Side-chain swaps in a nanobody modelled against an Hpt domain-containing protein

The starting design is a nanobody that sits against a mostly helical surface of an Hpt domain-containing protein from Sessilibacter corallicola. No experimental measurements enter this account; every structure and binding effect is a computational prediction. Numbering runs sequentially along each chain, without an antibody scheme.

Target sequence: MAETKYFDSYALSSLKEILAGDFENLLSAYRKDVCEHFDVILHHLKQDDRSGVLKSVHSLKGSSGNIGALAFSKICENFETSVKDNEDSSIEENSRLFFESKTPLLLEIDSLLETCC

Starting nanobody: QVQLVESGGGLVQAGGSLRLSCAASRSGFLILIMGWYRQAPGKQRELVADITLDGEANYADSVKGRFTIARDNAKNTAYLQMNSLKPEDTAVYYCNALIILRRSSNLWGQGTQVTVSS

Here is the predicted structure of the unmutated complex.
């Protein structure tokens, strides 16, 4: 198993065993979901729509947990909590972690898809 | 408190160039997107160009090929190089920064006039 930052190796192994050939399709769908949610979150931020941000982050947290991206799911949770708590220093730190995670997460997903085959 | 400091506007002949600058008054925080909107008298404010933290630039169709946006993340500063200016580019140009704070995600500059004479 390739070394991963965002995915939990035990969660991945369990899912691959249970899903077998369907895992690649689920992981590909997750990649699309990640891209879409990051775009949606930026859209809601531009509109000053905190409720839309929270709904989208919450959904991404859930799907990340389901696919075994447990470290990224925690990043989503911390960002969601920071926005709910409305604390400037917490928001700044956790938003940095969240938004800086997009590109490395997508690269990690792409790496996992290459090794599935 | 974070403010956007704008510079570089003015009067220029058609075909000329101007370079706008927009700098955050403090550094060390995350600005997700920096860019410019413009508003001509009697018209709606429209996006001119913006650039993400990762360097992905987007342009309005009307300026594509003539304008170039860049940012220096270390200085929280963005630059808009405006070439081949046309009278239609005459507007007030507003710097915008998408930043996450307790009350708002958008920070706006005061605007700078760009006037292109024929």
């Amino acid at each position: 198993m390739a070394e991963t930052k965002y995915f939990d190796s035990y969660a991945l192994s369990s899912l691959k065993e249970i899903l077998a050939g369907d895992f690649e399709n689920l992981l590909s769908a997750y990649r699309k979901d990640v891209c879409e949610h990051f775009d949606v979150i930026l859209h809601h931020l531009k509109q000053d729509d905190r409720s839309g941000v929270l709904k989208s982050v919450h959904s991404l947290k859930g799907s990340s947990g389901n696919i075994g991206a447990l470290a990224f799911s925690k990043i989503c949770e911390n960002f969601e909590t920071s926005v709910k708590d409305n604390e400037d220093s917490s928001i700044e730190e956790n938003s940095r972690l969240f938004f800086e995670s997009k590109t490395p997460l997508l690269l990690e997903i792409d790496s996992l898809l290459e090794t599935c085959c | 408190q974070v403010q956007l400091v704008e510079s570089g506007g003015g009067l220029v002949q058609a075909g000329g160039s101007l370079r706008l600058s927009c700098a955050a008054s403090r550094s060390g925080f995350l600005i997700l997107i920096m860019g410019w909107y413009r508003q001509a008298p009697g018209k709606q404010r429209e996006l001119v160009a913006d650039i993400t933290l990762d360097g992905e630039a987007n342009y309005a169709d009307s300026v594509k090929g003539r304008f170039t946006i860049a940012r220096d993340n270390a200085k929280n500063t963005a630059y808009l190089q405006m070439n081949s200016l046309k009278p239609e580019d005459t507007a007030v140009y507003y710097c915008n920064a998408l930043i996450i704070l307790r009350r708002s995600s958008n920070l706006w500059g005061q605007g700078t006039q760009v006037t292109v004479s024929s």

The binder's CDR1 loop lies across the target's Leu42, Glu92, Arg96 and Phe99. From CDR2, Asp50 pairs with the target's Lys46 and Asp54 hydrogen-bonds to its Thr103. CDR3 rests Leu98 and Ile100 on a largely nonpolar patch around the target's Leu45, then makes polar contacts with its Lys46, Asp48, Arg50 and Asp88. All swaps are in the binder, and each mutant is built from and compared with the best design so far.

Predicted affinity for the first mutant, Leu30 to Phe in CDR1, stays about the same. Leucine lies against the target's Arg96. The larger ring also reaches Glu92 and Phe99, and its backbone hydrogen-bonds to Glu92, but the wider contact brings no clear benefit. Leu30 is retained.

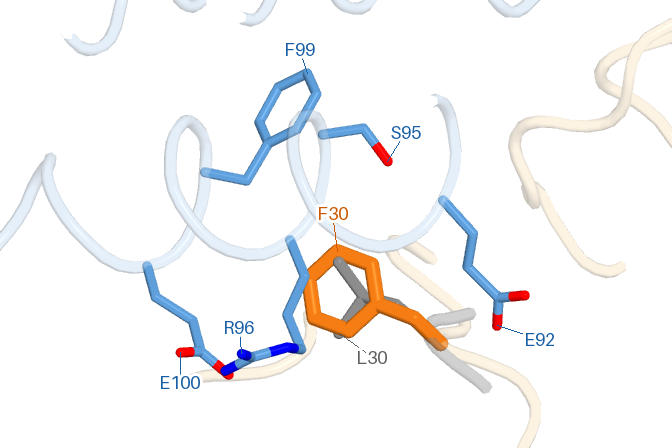
Leu30 to Phe near the target's Glu92, Arg96 and Phe99, with the old side chain gray, the new one orange and target residues blue, as in all close-ups. Each close-up shows one of several predicted models, with close polar atoms joined by dashes; the text follows the consensus of the predictions, so the two can differ.

For Ser105 to Asp in CDR3, the predicted outcome is little change in affinity. Serine touches the target's Leu45 and bonds through its backbone to Asp48, whereas aspartate makes no lasting contact. The binder's Ile100 also loses much of its packing, but new salt bridges, from its Glu56 to the target's Lys102 and its Arg103 to Asp48, may compensate. The swap is set aside.

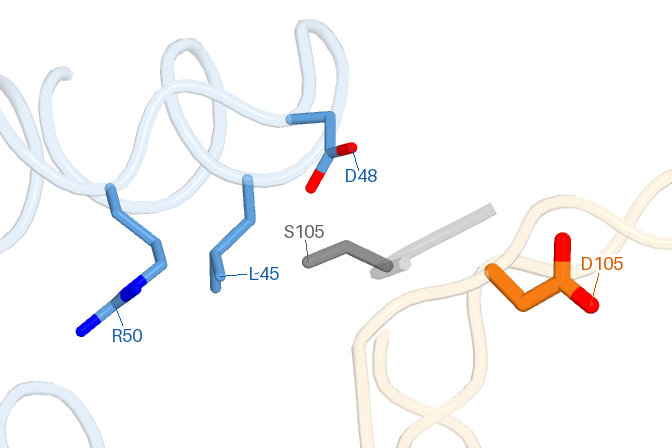
Ser105 to Asp beside the target's Leu45, Asp48 and Arg50.

Per the model, Ser105 to Asn probably enhances recognition of the target. Asparagine keeps serine's contacts and adds hydrogen bonds to the target's Asp48 and the backbone of Leu45. Unlike aspartate, its neutral amide can donate such bonds, which plausibly outweighs contacts lost at the binder's Ile33 and Leu101. This mutant becomes the best design so far.

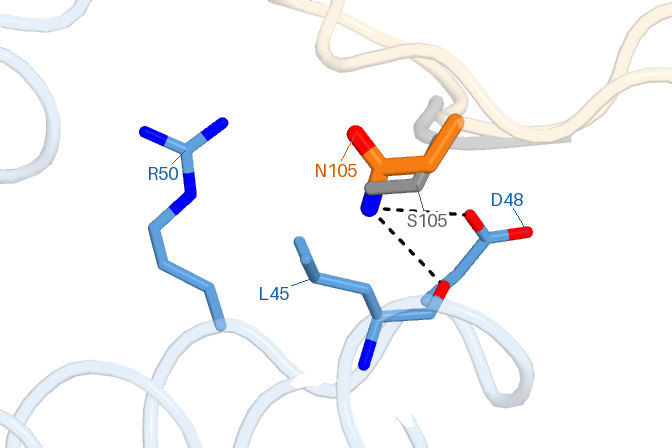
Ser105 to Asn beside the target's Leu45, Asp48 and Arg50.

With Leu98 to Tyr and Asn106 to Gly, both in CDR3, the binder is predicted to hold the target far less firmly. Leu98 had covered the target's Leu45 and Lys46, and Asn106 had bonded to the Lys46 backbone; the mutant cannot be placed reliably. Tyrosine may crowd the site or glycine may loosen the loop, but the effects cannot be separated. Both are discarded.

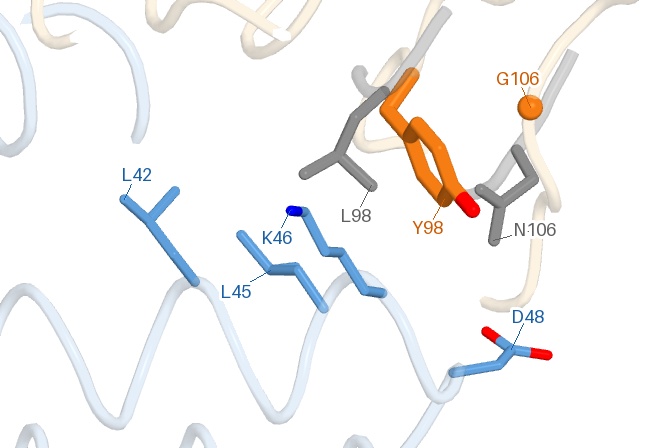
Leu98 to Tyr and Asn106 to Gly near the target's Leu42, Leu45, Lys46 and Asp48.

On the next prediction, Ile100 to Asp would make binding much weaker. Isoleucine nestles among the target's Leu45, Phe79, Ile91, Ser95 and Phe99, and without it no dependable arrangement emerges. The likely cause is the cost of stripping water from a carboxylate in such oily surroundings. Ile100 stays.

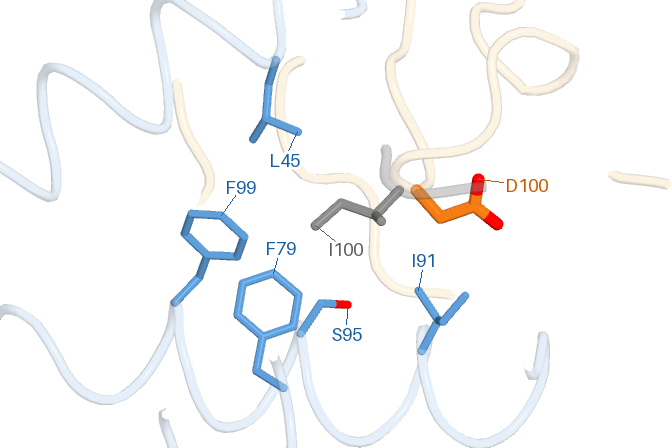
Ile100 to Asp among the target's Leu45, Phe79, Ile91, Ser95 and Phe99.

The mutant combining Arg102 to Ser and Asn105 to Ile in CDR3 is classed by the prediction as strongly affinity-lowering. Arg102 had lain against the target's Asn86 and Asp88, with a backbone bond to Arg50, and the new complex is too uncertain to read. Isoleucine cannot reproduce the side-chain hydrogen bonds of Asn105, though either swap could be responsible. The pair is dropped.

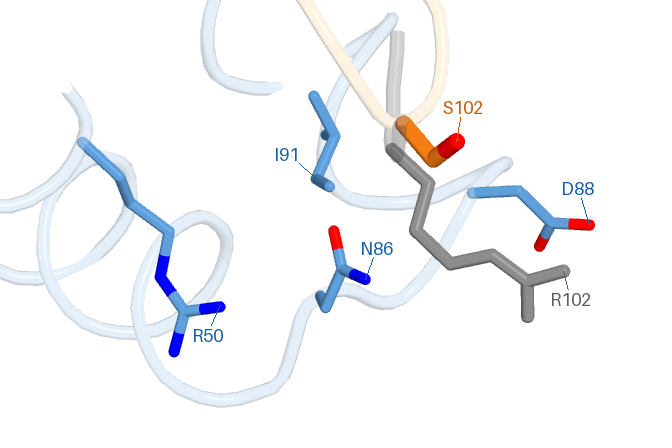
Arg102 to Ser near the target's Arg50, Asn86, Asp88 and Ile91.

Predicted affinity for Asn106 to Lys is essentially unchanged. Lysine preserves the hydrogen bond to the backbone of the target's Lys46 and also leans on that residue. Elsewhere the binder's Leu30 and Leu101 gain contacts while its Ser104 lets go of Asp48, apparently an even trade. Asn106 remains.

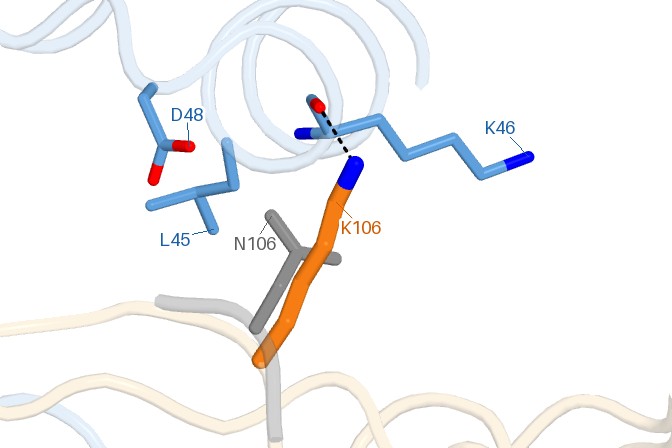
Asn106 to Lys beside the target's Leu45, Lys46 and Asp48.

For Arg102 to Lys, the computed outcome is no appreciable change in affinity. Lysine still rests on the target's Asn86 and Asp88, although the backbone bond to Arg50 disappears, as does a salt bridge from the binder's Arg26 to Glu92. Arginine's guanidinium group thus seems dispensable, but lysine offers no advantage and is not adopted.

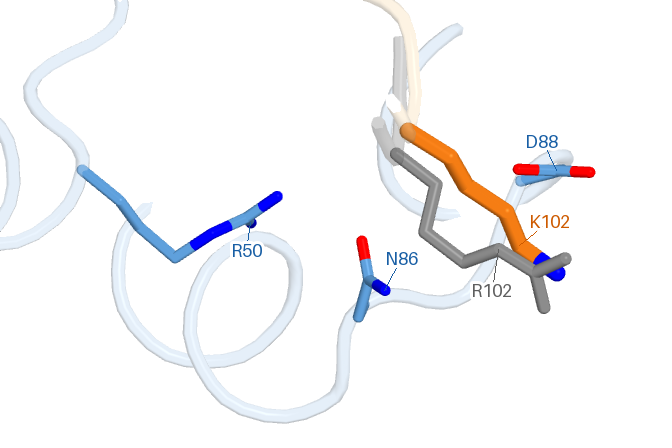
Arg102 to Lys near the target's Arg50, Asn86 and Asp88.

According to the model, Asp50 to Thr in CDR2 probably impairs recognition. Aspartate forms a salt bridge with the target's Lys46, while the uncharged threonine finds no steady partner. Losing that attraction is the simplest explanation, and Asp50 is kept.

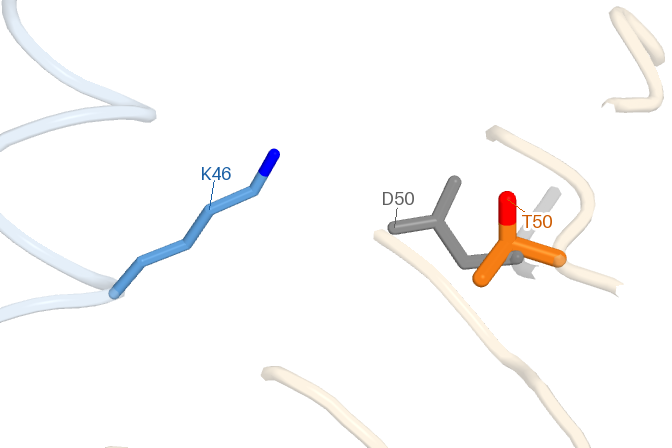
Asp50 to Thr opposite the target's Lys46.

With Ile100 to Val, the modelled binder holds the target more firmly. Valine, one carbon smaller, still meets the target's Leu45, Phe79, Ile91 and Ser95 but no longer reaches Phe99. The contacts alone do not explain the gain; perhaps the smaller nonpolar group seats more easily. Val100 enters the best design so far.

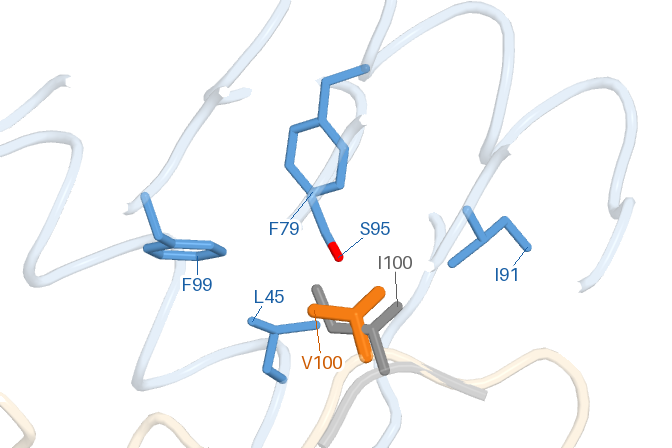
Ile100 to Val among the target's Leu45, Phe79, Ile91, Ser95 and Phe99.

Leu98 to Val together with Val100 to Lys would, on this prediction, make binding far weaker. Val98 keeps leucine's partners, but Lys100 leaves the target's Leu45 and Phe79 and touches Val83 instead. The binder's Arg102 loses Asn86 and Asp88, while its Asp50 and Asp54 gain salt bridges. A charge in the nonpolar pocket is again the suspect, although Val98 may contribute. Neither is carried forward.

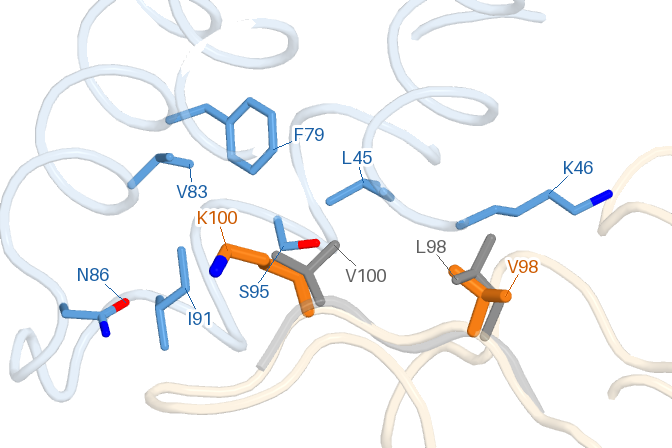
Val100 to Lys and Leu98 to Val near the target's Leu45, Lys46, Phe79, Val83 and Ile91.

The mutant pairing Phe29 to Leu in CDR1 with Arg102 to Ser is predicted to be affinity-enhancing. Phe29 has no persistent contact by this stage, and leucine only grazes the target's Glu92 and Arg96. Ser102 gives up a salt bridge that arginine now makes with Asp88, but hydrogen-bonds to that residue through both backbone and side chain and still touches Asn86. Neither swap can be credited alone, though the result suggests that Ile105 was the greater burden in the earlier Ser102 mutant. Both join the best design so far.

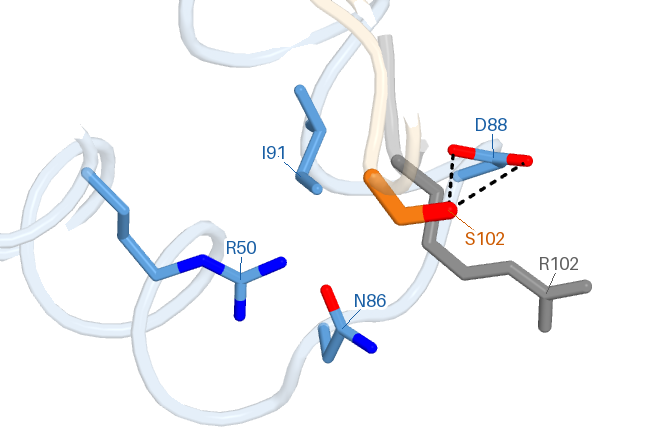
Arg102 to Ser near the target's Arg50, Asn86, Asp88 and Ile91.

For Val100 to Tyr with Ser102 to Val, predicted affinity falls sharply. Tyrosine keeps all of Val100's partners and adds the target's Val83. Val102 gains a backbone bond to Arg50 but merely rests against Asp88, and the binder's Ser104 loses Asp48. An overfilled pocket, the missing hydrogen bonds to Asp88, or both could account for the fall. The pair is rejected.

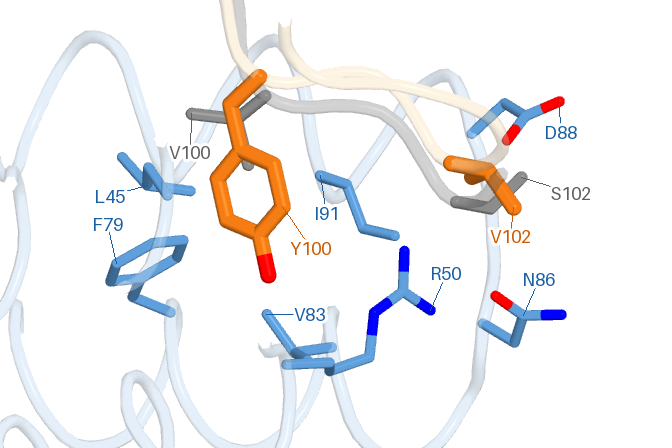
Val100 to Tyr and Ser102 to Val near the target's Leu45, Phe79, Val83, Asp88 and Ile91.

For Asn106 to Tyr, the predicted outcome is a large loss of affinity. Tyrosine bonds to the backbone of the target's Lys46 and lies against that residue, just as the tolerated lysine did, and CDR1 even gains contacts. The contacts therefore leave the loss unexplained. Asn106 is retained.

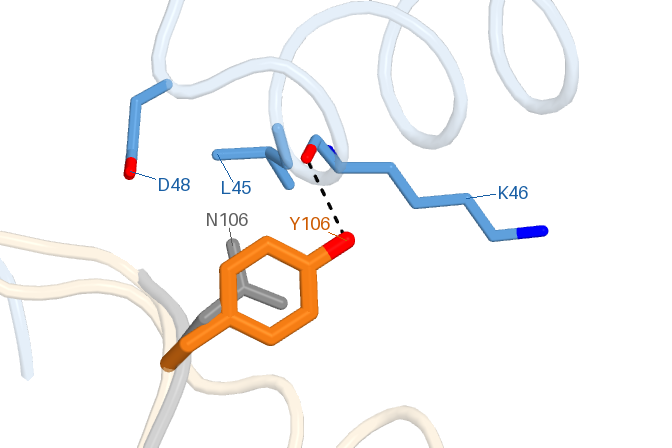
Asn106 to Tyr beside the target's Leu45, Lys46 and Asp48.

Per the model, Leu32 to Met in CDR1 probably impairs recognition of the target. Both side chains touch the target's Leu42 and Phe99, so no missing partner accounts for the difference. Branched leucine may fit this nonpolar surface more snugly than flexible methionine. Leu32 stays.

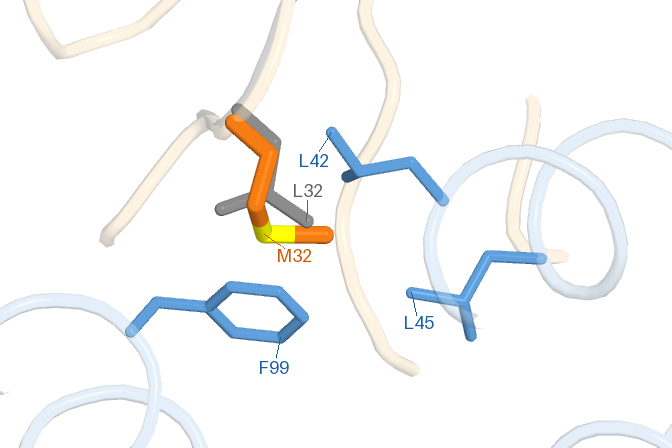
Leu32 to Met near the target's Leu42, Leu45 and Phe99.

With Leu30 to Ile and Ser104 to Ile, the binder is expected to grip the target much less firmly. Ile30 keeps the target's Arg96 and adds Glu100. In CDR3, Ile104 cannot replace serine's hydrogen bond to Asp48, and the neighbouring Asn105 loses its bonds to the Leu45 backbone and from its own backbone to Asp48. This disruption points toward position 104, without isolating it. Both swaps are discarded.

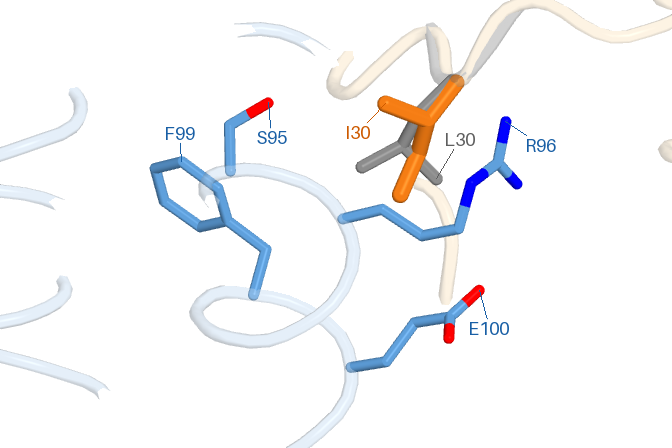
Leu30 to Ile near the target's Ser95, Arg96, Phe99 and Glu100.

On this prediction, Leu32 to Arg with Leu98 to Val would weaken binding greatly. The leucines had covered the target's Leu42, Phe99, Leu45 and Lys46, and the mutant yields no trustworthy placement. Arginine's charge seems ill suited to Leu42 and Phe99, but Val98 has never been tested alone and may share the blame. Both leucines remain.

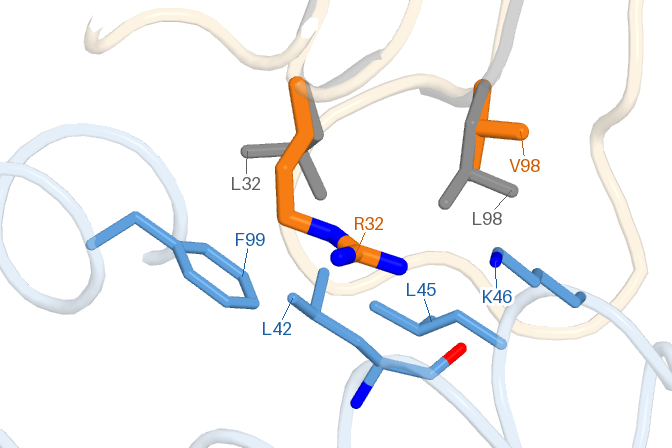
Leu32 to Arg and Leu98 to Val, laid onto the earlier design's pose, near the target's Leu42, Leu45, Lys46 and Phe99.

The Leu101 to His mutant, altered in CDR3, is classed as affinity-enhancing by the model. Leucine only brushes the target's Asp88 and Ile91, whereas histidine settles against Asp88 and hydrogen-bonds to it. A polar ring that can donate to the carboxylate appears to make better use of the position. This becomes the best design so far.

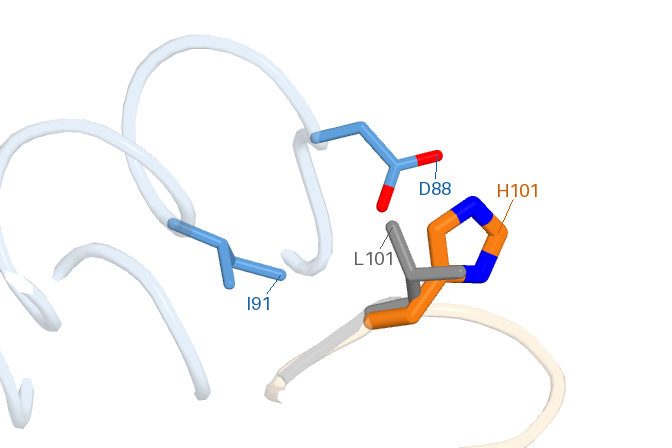
Leu101 to His beside the target's Asp88 and Ile91.

For Leu32 to Ile with His101 to Leu, predicted affinity drops steeply. Ile32 keeps the target's Phe99 but loses Leu42, and the restored Leu101 forfeits the hydrogen bond to Asp88. The reversal undoes a known predicted gain, and isoleucine's different branching may add to the cost. Neither swap is kept.

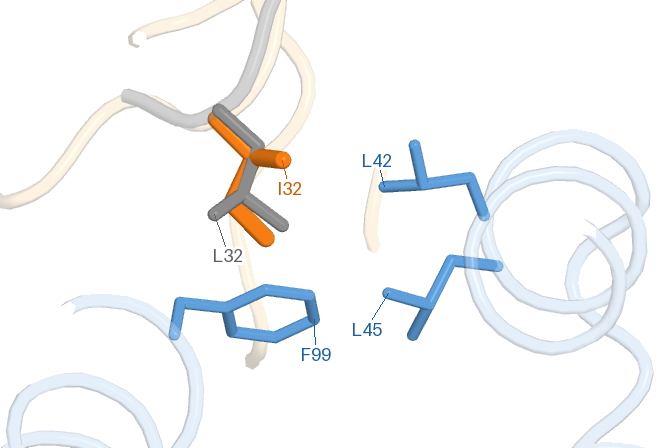
Leu32 to Ile near the target's Leu42, Leu45 and Phe99.

The best design overall carries Phe29 to Leu, Ile100 to Val, Leu101 to His, Arg102 to Ser and Ser105 to Asn. It is predicted to bind far better than the starting design, and its interface is modelled with confidence.

Final nanobody: QVQLVESGGGLVQAGGSLRLSCAASRSGLLILIMGWYRQAPGKQRELVADITLDGEANYADSVKGRFTIARDNAKNTAYLQMNSLKPEDTAVYYCNALIVHSRSNNLWGQGTQVTVSS

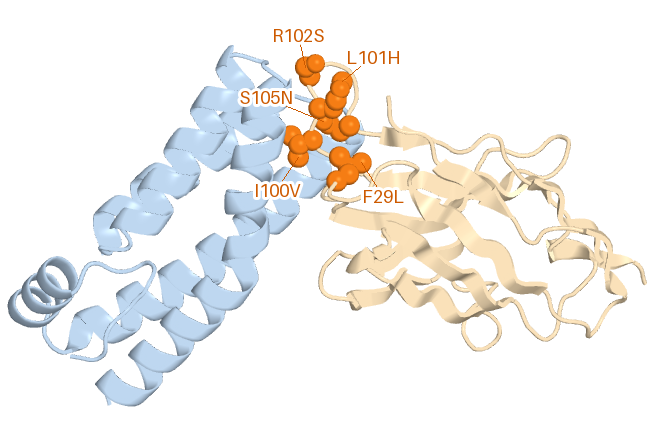
The whole final complex, with the target pale blue, the binder pale orange and side chains that differ from the start shown as orange spheres.

The predictions favor a binder that covers this target's nonpolar patch with modest aliphatic side chains. Valine at binder position 100 suits the pocket of the target's Leu45, Phe79, Ile91 and Ser95, leucine at 32 spans Leu42 and Phe99, and leucine at 98 covers Leu45 and Lys46. Around the patch they favor hydrogen-bond donors facing the target's aspartates: His101 and Ser102 toward Asp88, and Ser104 and Asn105 toward Asp48. The binder's Asn106 holds the backbone of Lys46, while its Gly28 and Leu30 meet Arg96 and its Arg26 pairs with Glu92. Asp50 appears worth keeping, although its salt bridge is not a steady feature of the final model.

The predictions disfavor charge at binder position 100, tyrosine at 106 and even conservative replacement of Leu32. On the less direct evidence of paired swaps, they also caution against tyrosine at 98 or 100 and nonpolar residues at 102, 104 and 105. Extra contact alone is a poor guide, since the favored swaps mostly either trim a side chain or give it a specific polar partner.